# Side-chain swaps in a nanobody against a molybdopterin synthase subunit

The target was the molybdopterin synthase sulfur carrier subunit from Basidiomycota.

Target sequence: MSNGTPSVRVLYFASARTTIGHSSETISLPTTPFPLASLITLIANKYSSRGAEAVLRTCRWSVDNTLIEIDELIEWTLHGREEVAAIPPVSGG

Starting nanobody, numbered sequentially along the chain: QLQLVESGGGLVQAGGSMRLSCAASRNIEYLTMGWHRQAPGKQRELVARIDGDSTDYADSVKGRFTISRDNTKNTVYLQMNSLKVEDTAVYYCAADLIGADVTYWGQGTQVTVSS

Co-folded model of the target and the binder:
């Protein structure tokens, strides 16, 4: 039961999955609302030993199957229970 | 939008100390923040970076400069000690937005170290 700590499910595709080492995970949000941009930085830091930042910079991002435009990303906020996807280019970058 | 405003620059004698501040218009706790500098006729170079609890410094400033932040004030600091004439530059605050592959820059603050 997640009534005390909001979280999101993050899906990793293609080269993001390969670099990070798994296809999905649940990440607790430190606050709500929580910026999508800040979530991406958290992920990059979590997997810094794997060099995740480079692949994450190549990704497009979706939230609940809505592809987030680059200029919307800094203002997009998460509230918990969203599904966030990291979608790298087909060629891996 | 993310806005960054540097302050604290000025004139200081060699061997002296100075603290720069960078006020951000939004929460910066989970962003990669940094200080860069550009001396006249030189390319902009990274001076210090802070990323969560992890910090990194250019070799030329290690042991003399310290980057820190106060997330309650959305502010990043650069403490500069044992300043040298070659530290003279415009210092820029930067925020790295990995998900959009973009860096936001402040307007810069001049630091002049006199001998």
């Amino acid at each position: 039961m997640s009534n005390g700590t909001p979280s999101v499910r993050v899906l990793y595709f293609a080269s993001a999955r390969t670099t990070i080492g798994h296809s999905s995970e649940t990440i607790s949000l430190p606050t709500t609302p929580f910026p999508l941009a800040s979530l991406i930085t958290l992920i990059a830091n979590k997997y810094s030993s794997r060099g995740a930042e480079a692949v994450l910079r190549t990704c497009r991002w979706s939230v609940d199957n809505t592809l987030i435009e680059i200029d919307e990303l800094i203002e997009w906020t998460l509230h918990g229970r969203e599904e966030v996807a990291a979608i790298p280019p087909v060629s891996g970058g | 939008q993310l806005q960054l405003v540097e302050s604290g620059g000025g004139l200081v004698q060699a061997g002296g100390s100075m603290r720069l501040s960078c006020a951000a218009s939004r929460n910066i706790e989970y962003l990669t923040m940094g200080w860069h500098r550009q001396a006249p006729g030189k390319q902009r170079e990274l001076v210090a970076r802070i990323d969560g609890d992890s910090t990194d410094y250019a070799d030329s400033v290690k042991g003399r400069f310290t980057i820190s932040r106060d997330n309650t004030k959305n502010t990043v600091y650069l403490q500069m000690n044992s300043l040298k004439v070659e530290d003279t530059a415009v210092y820029y605050c930067a925020a790295d937005l990995i998900g959009a592959d973009v860096t936001y820059w402040g307007q810069g603050t001049q630091v002049t170290v006199s001998s």

Every structure and binding effect described here was predicted by computation, and none was measured.

1. So here was the deal with the first candidate, D101P: it was predicted to bind worse than the starting design, our initial reference. In the binder's CDR3 loop, Asp101 had rested against target Arg57 and formed a salt bridge with it. The proline version could not be placed reliably, perhaps because proline offers no polar partner to arginine and constrains the backbone.

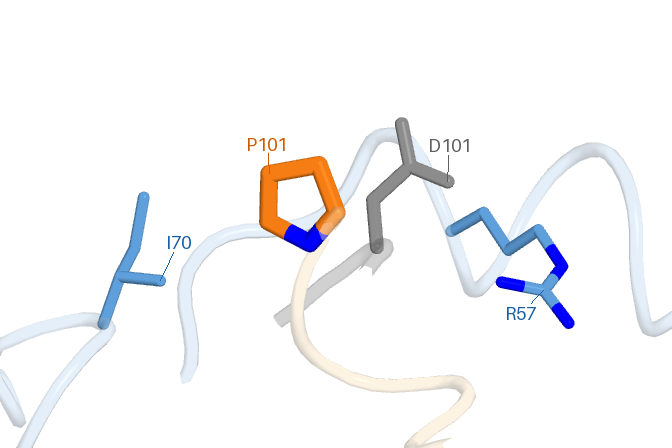
D101P near target Arg57 and Ile70, with the old side chain gray, the new one orange and target residues blue. Throughout, dashed lines are the polar contacts of just the one model drawn; the text follows the consensus of the predictions, so the two can differ.

2. With I98Q, the binder's predicted affinity fell sharply. Ile98 in CDR3 had nestled against target Ile40, Glu53, Leu56 and Arg57. Glutamine gave no trustworthy complex, and its polar amide was probably a poor substitute for hydrocarbon there.

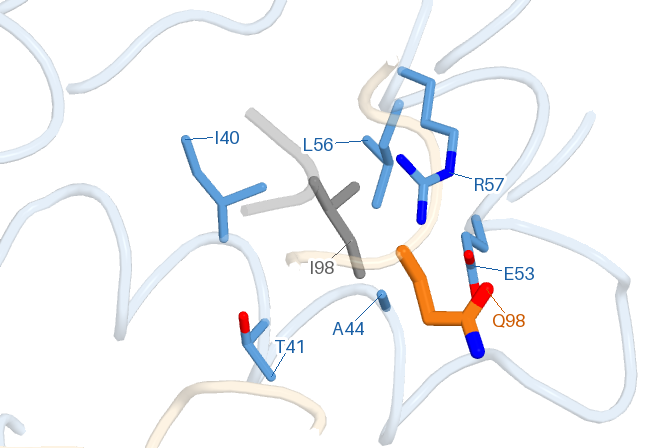
I98Q laid onto the earlier design's pose, near target Ile40, Glu53, Leu56 and Arg57.

3. Computed affinity following I98Y decreased greatly against the reference. No dependable binding arrangement emerged, and I suspect the tyrosine ring was too bulky for the space isoleucine had filled.

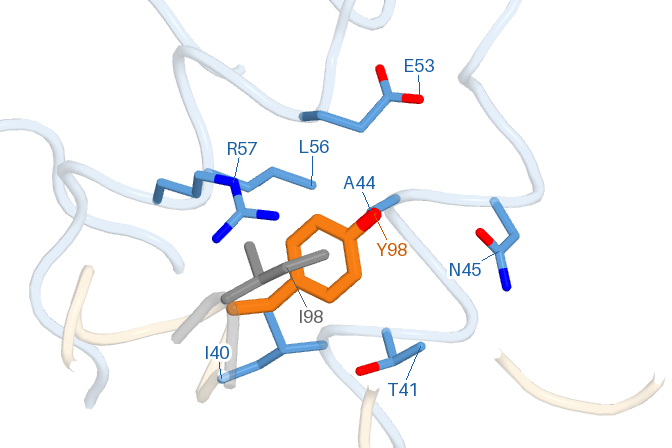
I98Y near target Ile40, Glu53, Leu56 and Arg57.

4. The story with L97A was that it bound worse in the prediction. Leu97 in CDR3 had leaned on target Ala37 and Ile74. With alanine the binder's placement became uncertain, possibly because a lone methyl group covered too little of that nonpolar surface.

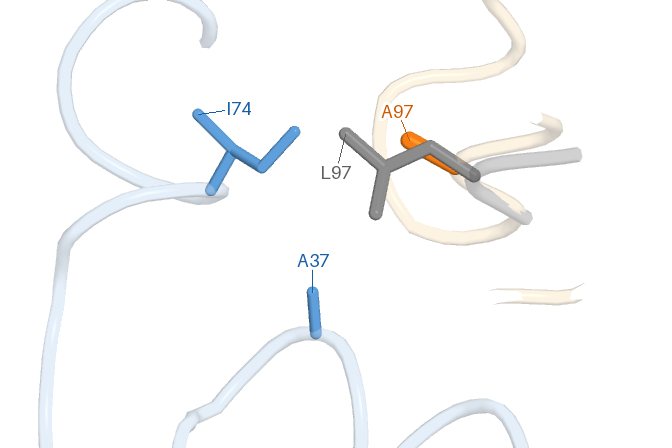
L97A beside target Ala37 and Ile74.

5. With D96E, modelled affinity fell. Asp96 in CDR3 had made a salt bridge to target Arg57 while sitting near the like charge of target Glu53. Glutamate's extra length may have upset that balance, though the complex was too uncertain to show how.

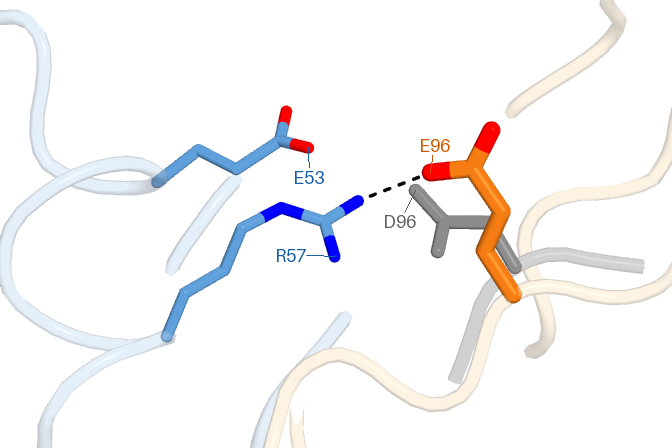
D96E beside target Glu53 and Arg57.

6. Predicted affinity following G52I increased over the reference. Gly52 in CDR2 had made no lasting contact, whereas isoleucine settled against target Leu42 and Asn45, probably burying surface that glycine had left open. This candidate became the reference.

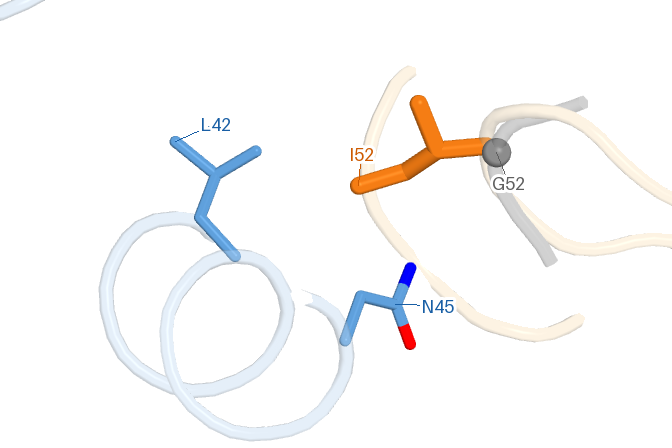
G52I beside target Leu42 and Asn45.

7. Here was the deal with L31Y: it was expected to bind far worse. Leu31 in CDR1 had sat against target Ala37, and tyrosine left the binder without a convincing position. The likely trouble was fitting a large ring so close to the target helix.

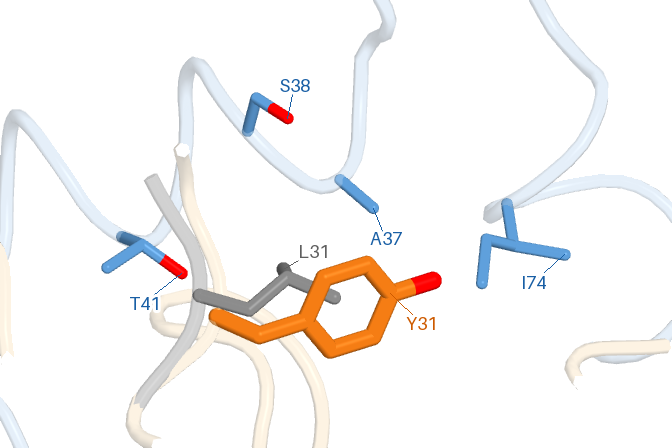
L31Y laid onto the earlier design's pose, near target Ala37, Ser38, Thr41 and Ile74.

8. With I98W, computed affinity fell steeply. Isoleucine's fit against target Ile40 and Leu56 gave way to an unreliable model. As with tyrosine, an oversized ring was a plausible cause.

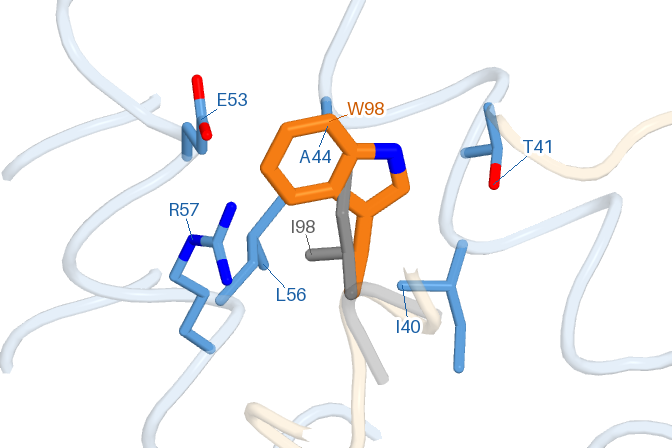
I98W near target Ile40, Glu53, Leu56 and Arg57.

9. Modelled affinity following G99F dropped far below the reference. Gly99 in CDR3 had only brushed target Ile40, Cys59, Trp61 and Leu73. Those nonpolar neighbours might seem to invite phenylalanine, but no credible complex formed, suggesting either too little room or a loop that needed glycine's flexibility.

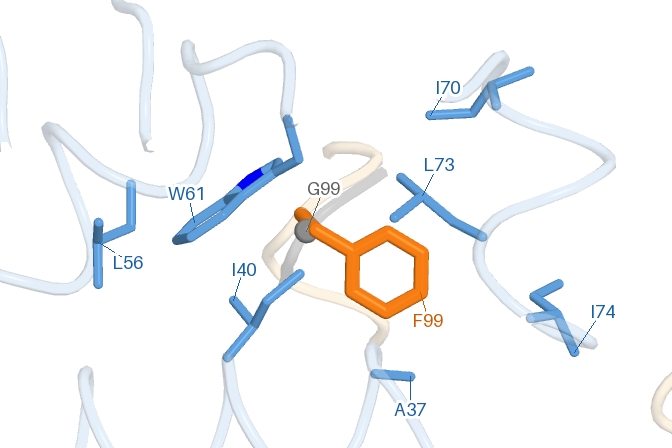
G99F near target Ile40, Trp61, Leu73 and Ile74.

10. As for D101N, it was predicted to bind about the same. The binder's Asn101 still lay against target Arg57, with a hydrogen bond replacing the salt bridge. A neutral polar partner therefore seemed sufficient where proline had not been. The reference kept aspartate.

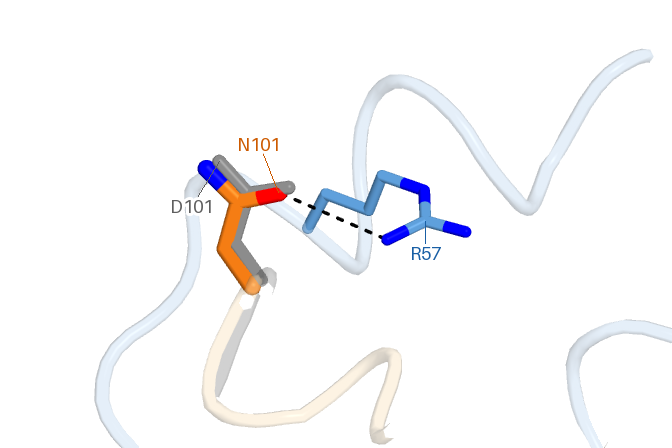
D101N beside target Arg57.

11. With I98F, predicted affinity fell a long way. The binder could no longer be placed with confidence over target Ile40 and Leu56. Since phenylalanine is thoroughly nonpolar, hydrophobicity alone apparently could not replace isoleucine's shape.

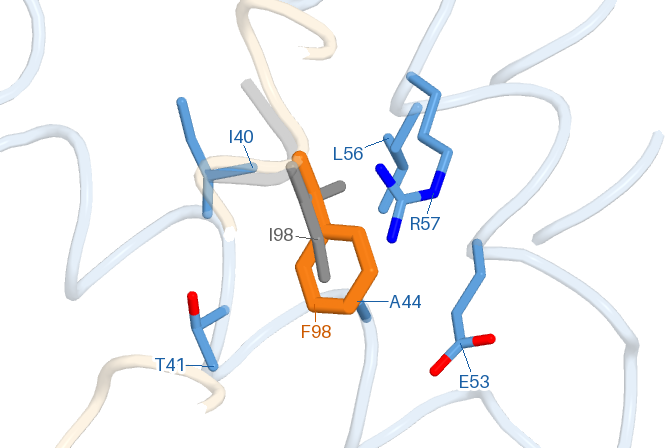
I98F near target Ile40, Glu53, Leu56 and Arg57.

12. Computed affinity following I98M decreased relative to the reference. Again there was no reliable structure, but the penalty was milder than for glutamine or the rings. Flexible, nonpolar methionine may have imitated isoleucine's packing in part.

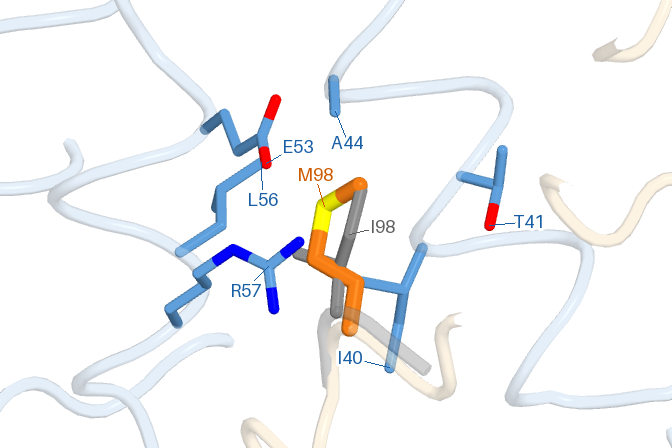
I98M near target Ile40, Glu53, Leu56 and Arg57.

13. Here was the deal with D96E, now in the binder carrying Ile52: it was again predicted to bind worse. This time the complex was interpretable, and glutamate kept both the salt bridge to target Arg57 and the proximity to target Glu53. Binder Arg49 gained a salt bridge to that glutamate on the target but also approached target Arg57. These mixed charge effects did not clearly explain the loss.

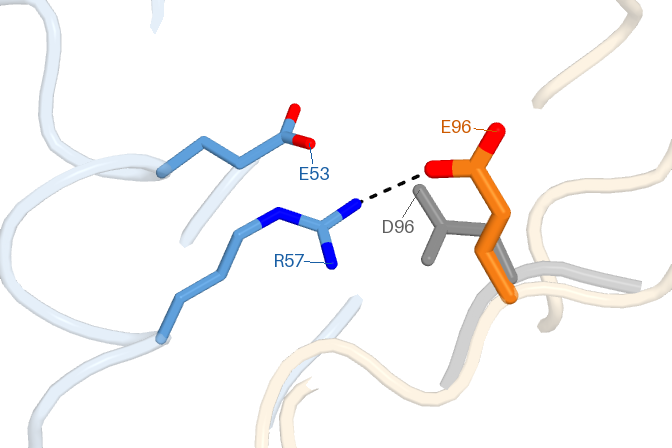
D96E beside target Glu53 and Arg57.

14. With G99W, modelled affinity fell heavily. Glycine's light touch on target Ile40, Cys59, Trp61 and Leu73 was replaced by no dependable arrangement at all, reinforcing the impression that this spot could not take bulk.

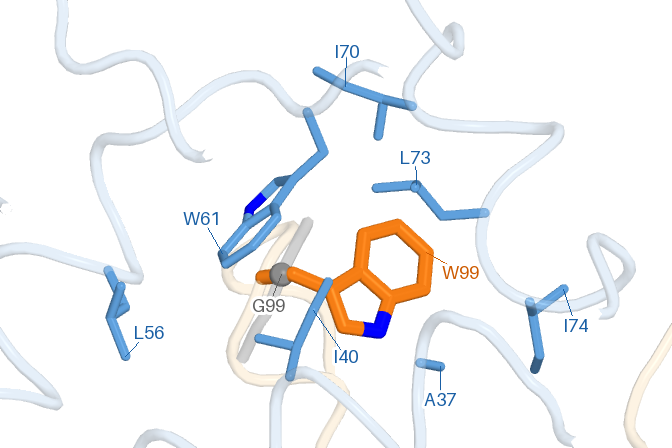
G99W near target Ile40, Trp61, Leu73 and Ile74.

15. Predicted affinity following L97I increased greatly, and this candidate became the reference. Leucine had pressed against target Ala37 and Ile74, while isoleucine only grazed those two and target Leu73. Elsewhere, binder Arg26 traded its packing against target Glu75 for a hydrogen bond to the backbone of target Ile74, and binder Asp53 gained a hydrogen bond to target Asn45. Branching nearer the backbone may have reseated the binder, since the local contacts alone did not explain the gain.

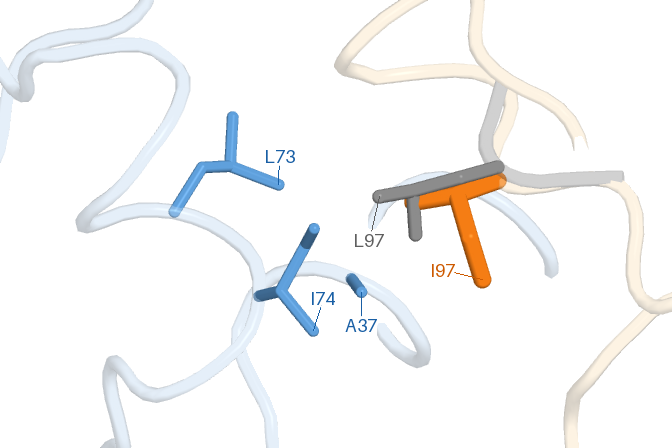
L97I beside target Ala37, Leu73 and Ile74.

16. The story with V102G was that it was expected to bind far worse. Val102 in CDR3 had made no consistent target contact, and glycine just skimmed target Arg57. Binder Glu29 gained a backbone hydrogen bond with target Ser38, but the new hydrogen bonds from binder Arg26 and Asp53 vanished. Valine may have steadied the loop in this particular sequence.

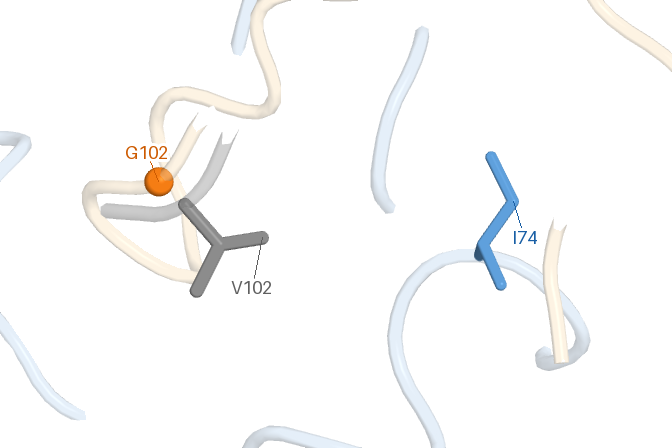
V102G with target Ile74.

17. With I52L, computed affinity fell sharply. In the reference, binder Ile52 touched target Thr41, Leu42 and Asn45, whereas leucine retained only Leu42. Binder Asp53 also lost its hydrogen bond to target Asn45, although binder Arg26 regained its packing against target Glu75. In this background, leucine seemed to cover the helix less well.

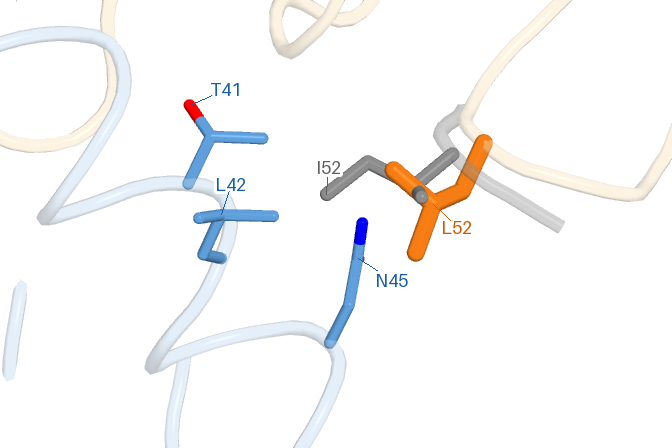
I52L beside target Thr41, Leu42 and Asn45.

18. Predicted affinity following I52L, V102G and T103H together increased over the reference, and all three swaps were carried forward. Binder Leu52 now reached both target Leu42 and Asn45, though not Thr41. In CDR3, Gly102 skimmed target Arg57, and His103, like the threonine before it, made no lasting contact. Binder Tyr30 stopped packing against target Ser38. These contacts did not explain why two separately harmful swaps were part of an improvement, and no candidate isolated T103H, so the credit belonged to the combination.

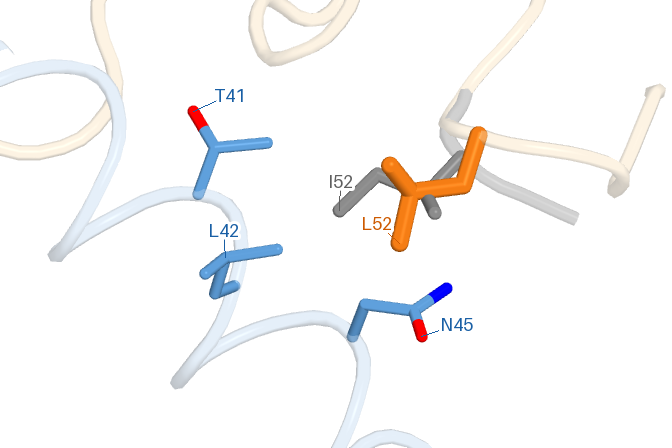
I52L beside target Thr41, Leu42 and Asn45.

19. And the deal with D51P was that it bound about the same in the prediction. At this CDR2 position, both aspartate and proline made only glancing contact with target Asn45, which probably left little to lose. Binder Leu52 picked up contact with target Thr41, but the reference stayed unchanged.

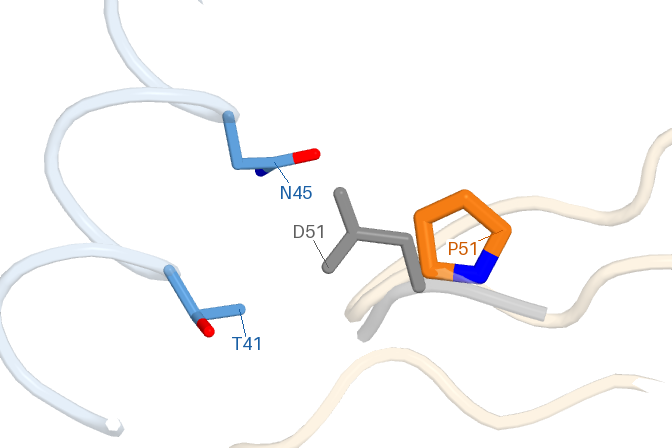
D51P beside target Thr41 and Asn45.

The best design overall was candidate 18, which differed from the start by G52L, L97I, V102G and T103H. It was predicted to bind far better than the start, with a confidently modelled interface.

Final sequence: QLQLVESGGGLVQAGGSMRLSCAASRNIEYLTMGWHRQAPGKQRELVARIDLDSTDYADSVKGRFTISRDNTKNTVYLQMNSLKVEDTAVYYCAADIIGADGHYWGQGTQVTVSS

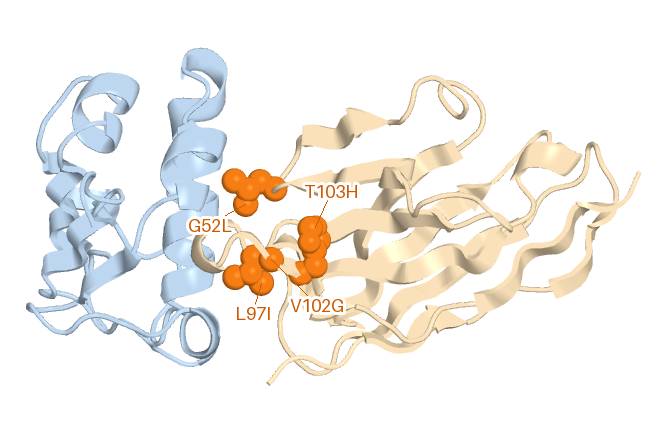
The whole final complex, with the target pale blue, the binder pale orange and side chains that differ from the start as orange spheres.

So what did this target want from a binder? The predictions favored a compact, branched, nonpolar side chain at binder position 98, lying against target Ile40, Glu53, Leu56 and Arg57, and nothing tried matched isoleucine. On either side, they preferred isoleucine at 97 and glycine at 99. Facing target Arg57, they favored the short aspartate at binder position 96 and either aspartate or asparagine at 101. Binder position 52 did best with an aliphatic side chain reaching both target Leu42 and Asn45, meaning isoleucine, or leucine when accompanied by V102G and T103H.

Other parts of the final interface were never varied, so their preferences remained open. Binder Tyr30 lay against target Pro30, Phe34 and Leu42, while binder Leu2, Arg26 and Tyr104 gathered around target Ile74, with that arginine also forming a salt bridge to target Glu75.

What the predictions disfavored in the binder were aromatic rings at 31, 98 and 99, glutamine or methionine at 98, alanine at 97, glutamate at 96, proline at 101, and either I52L or V102G on its own.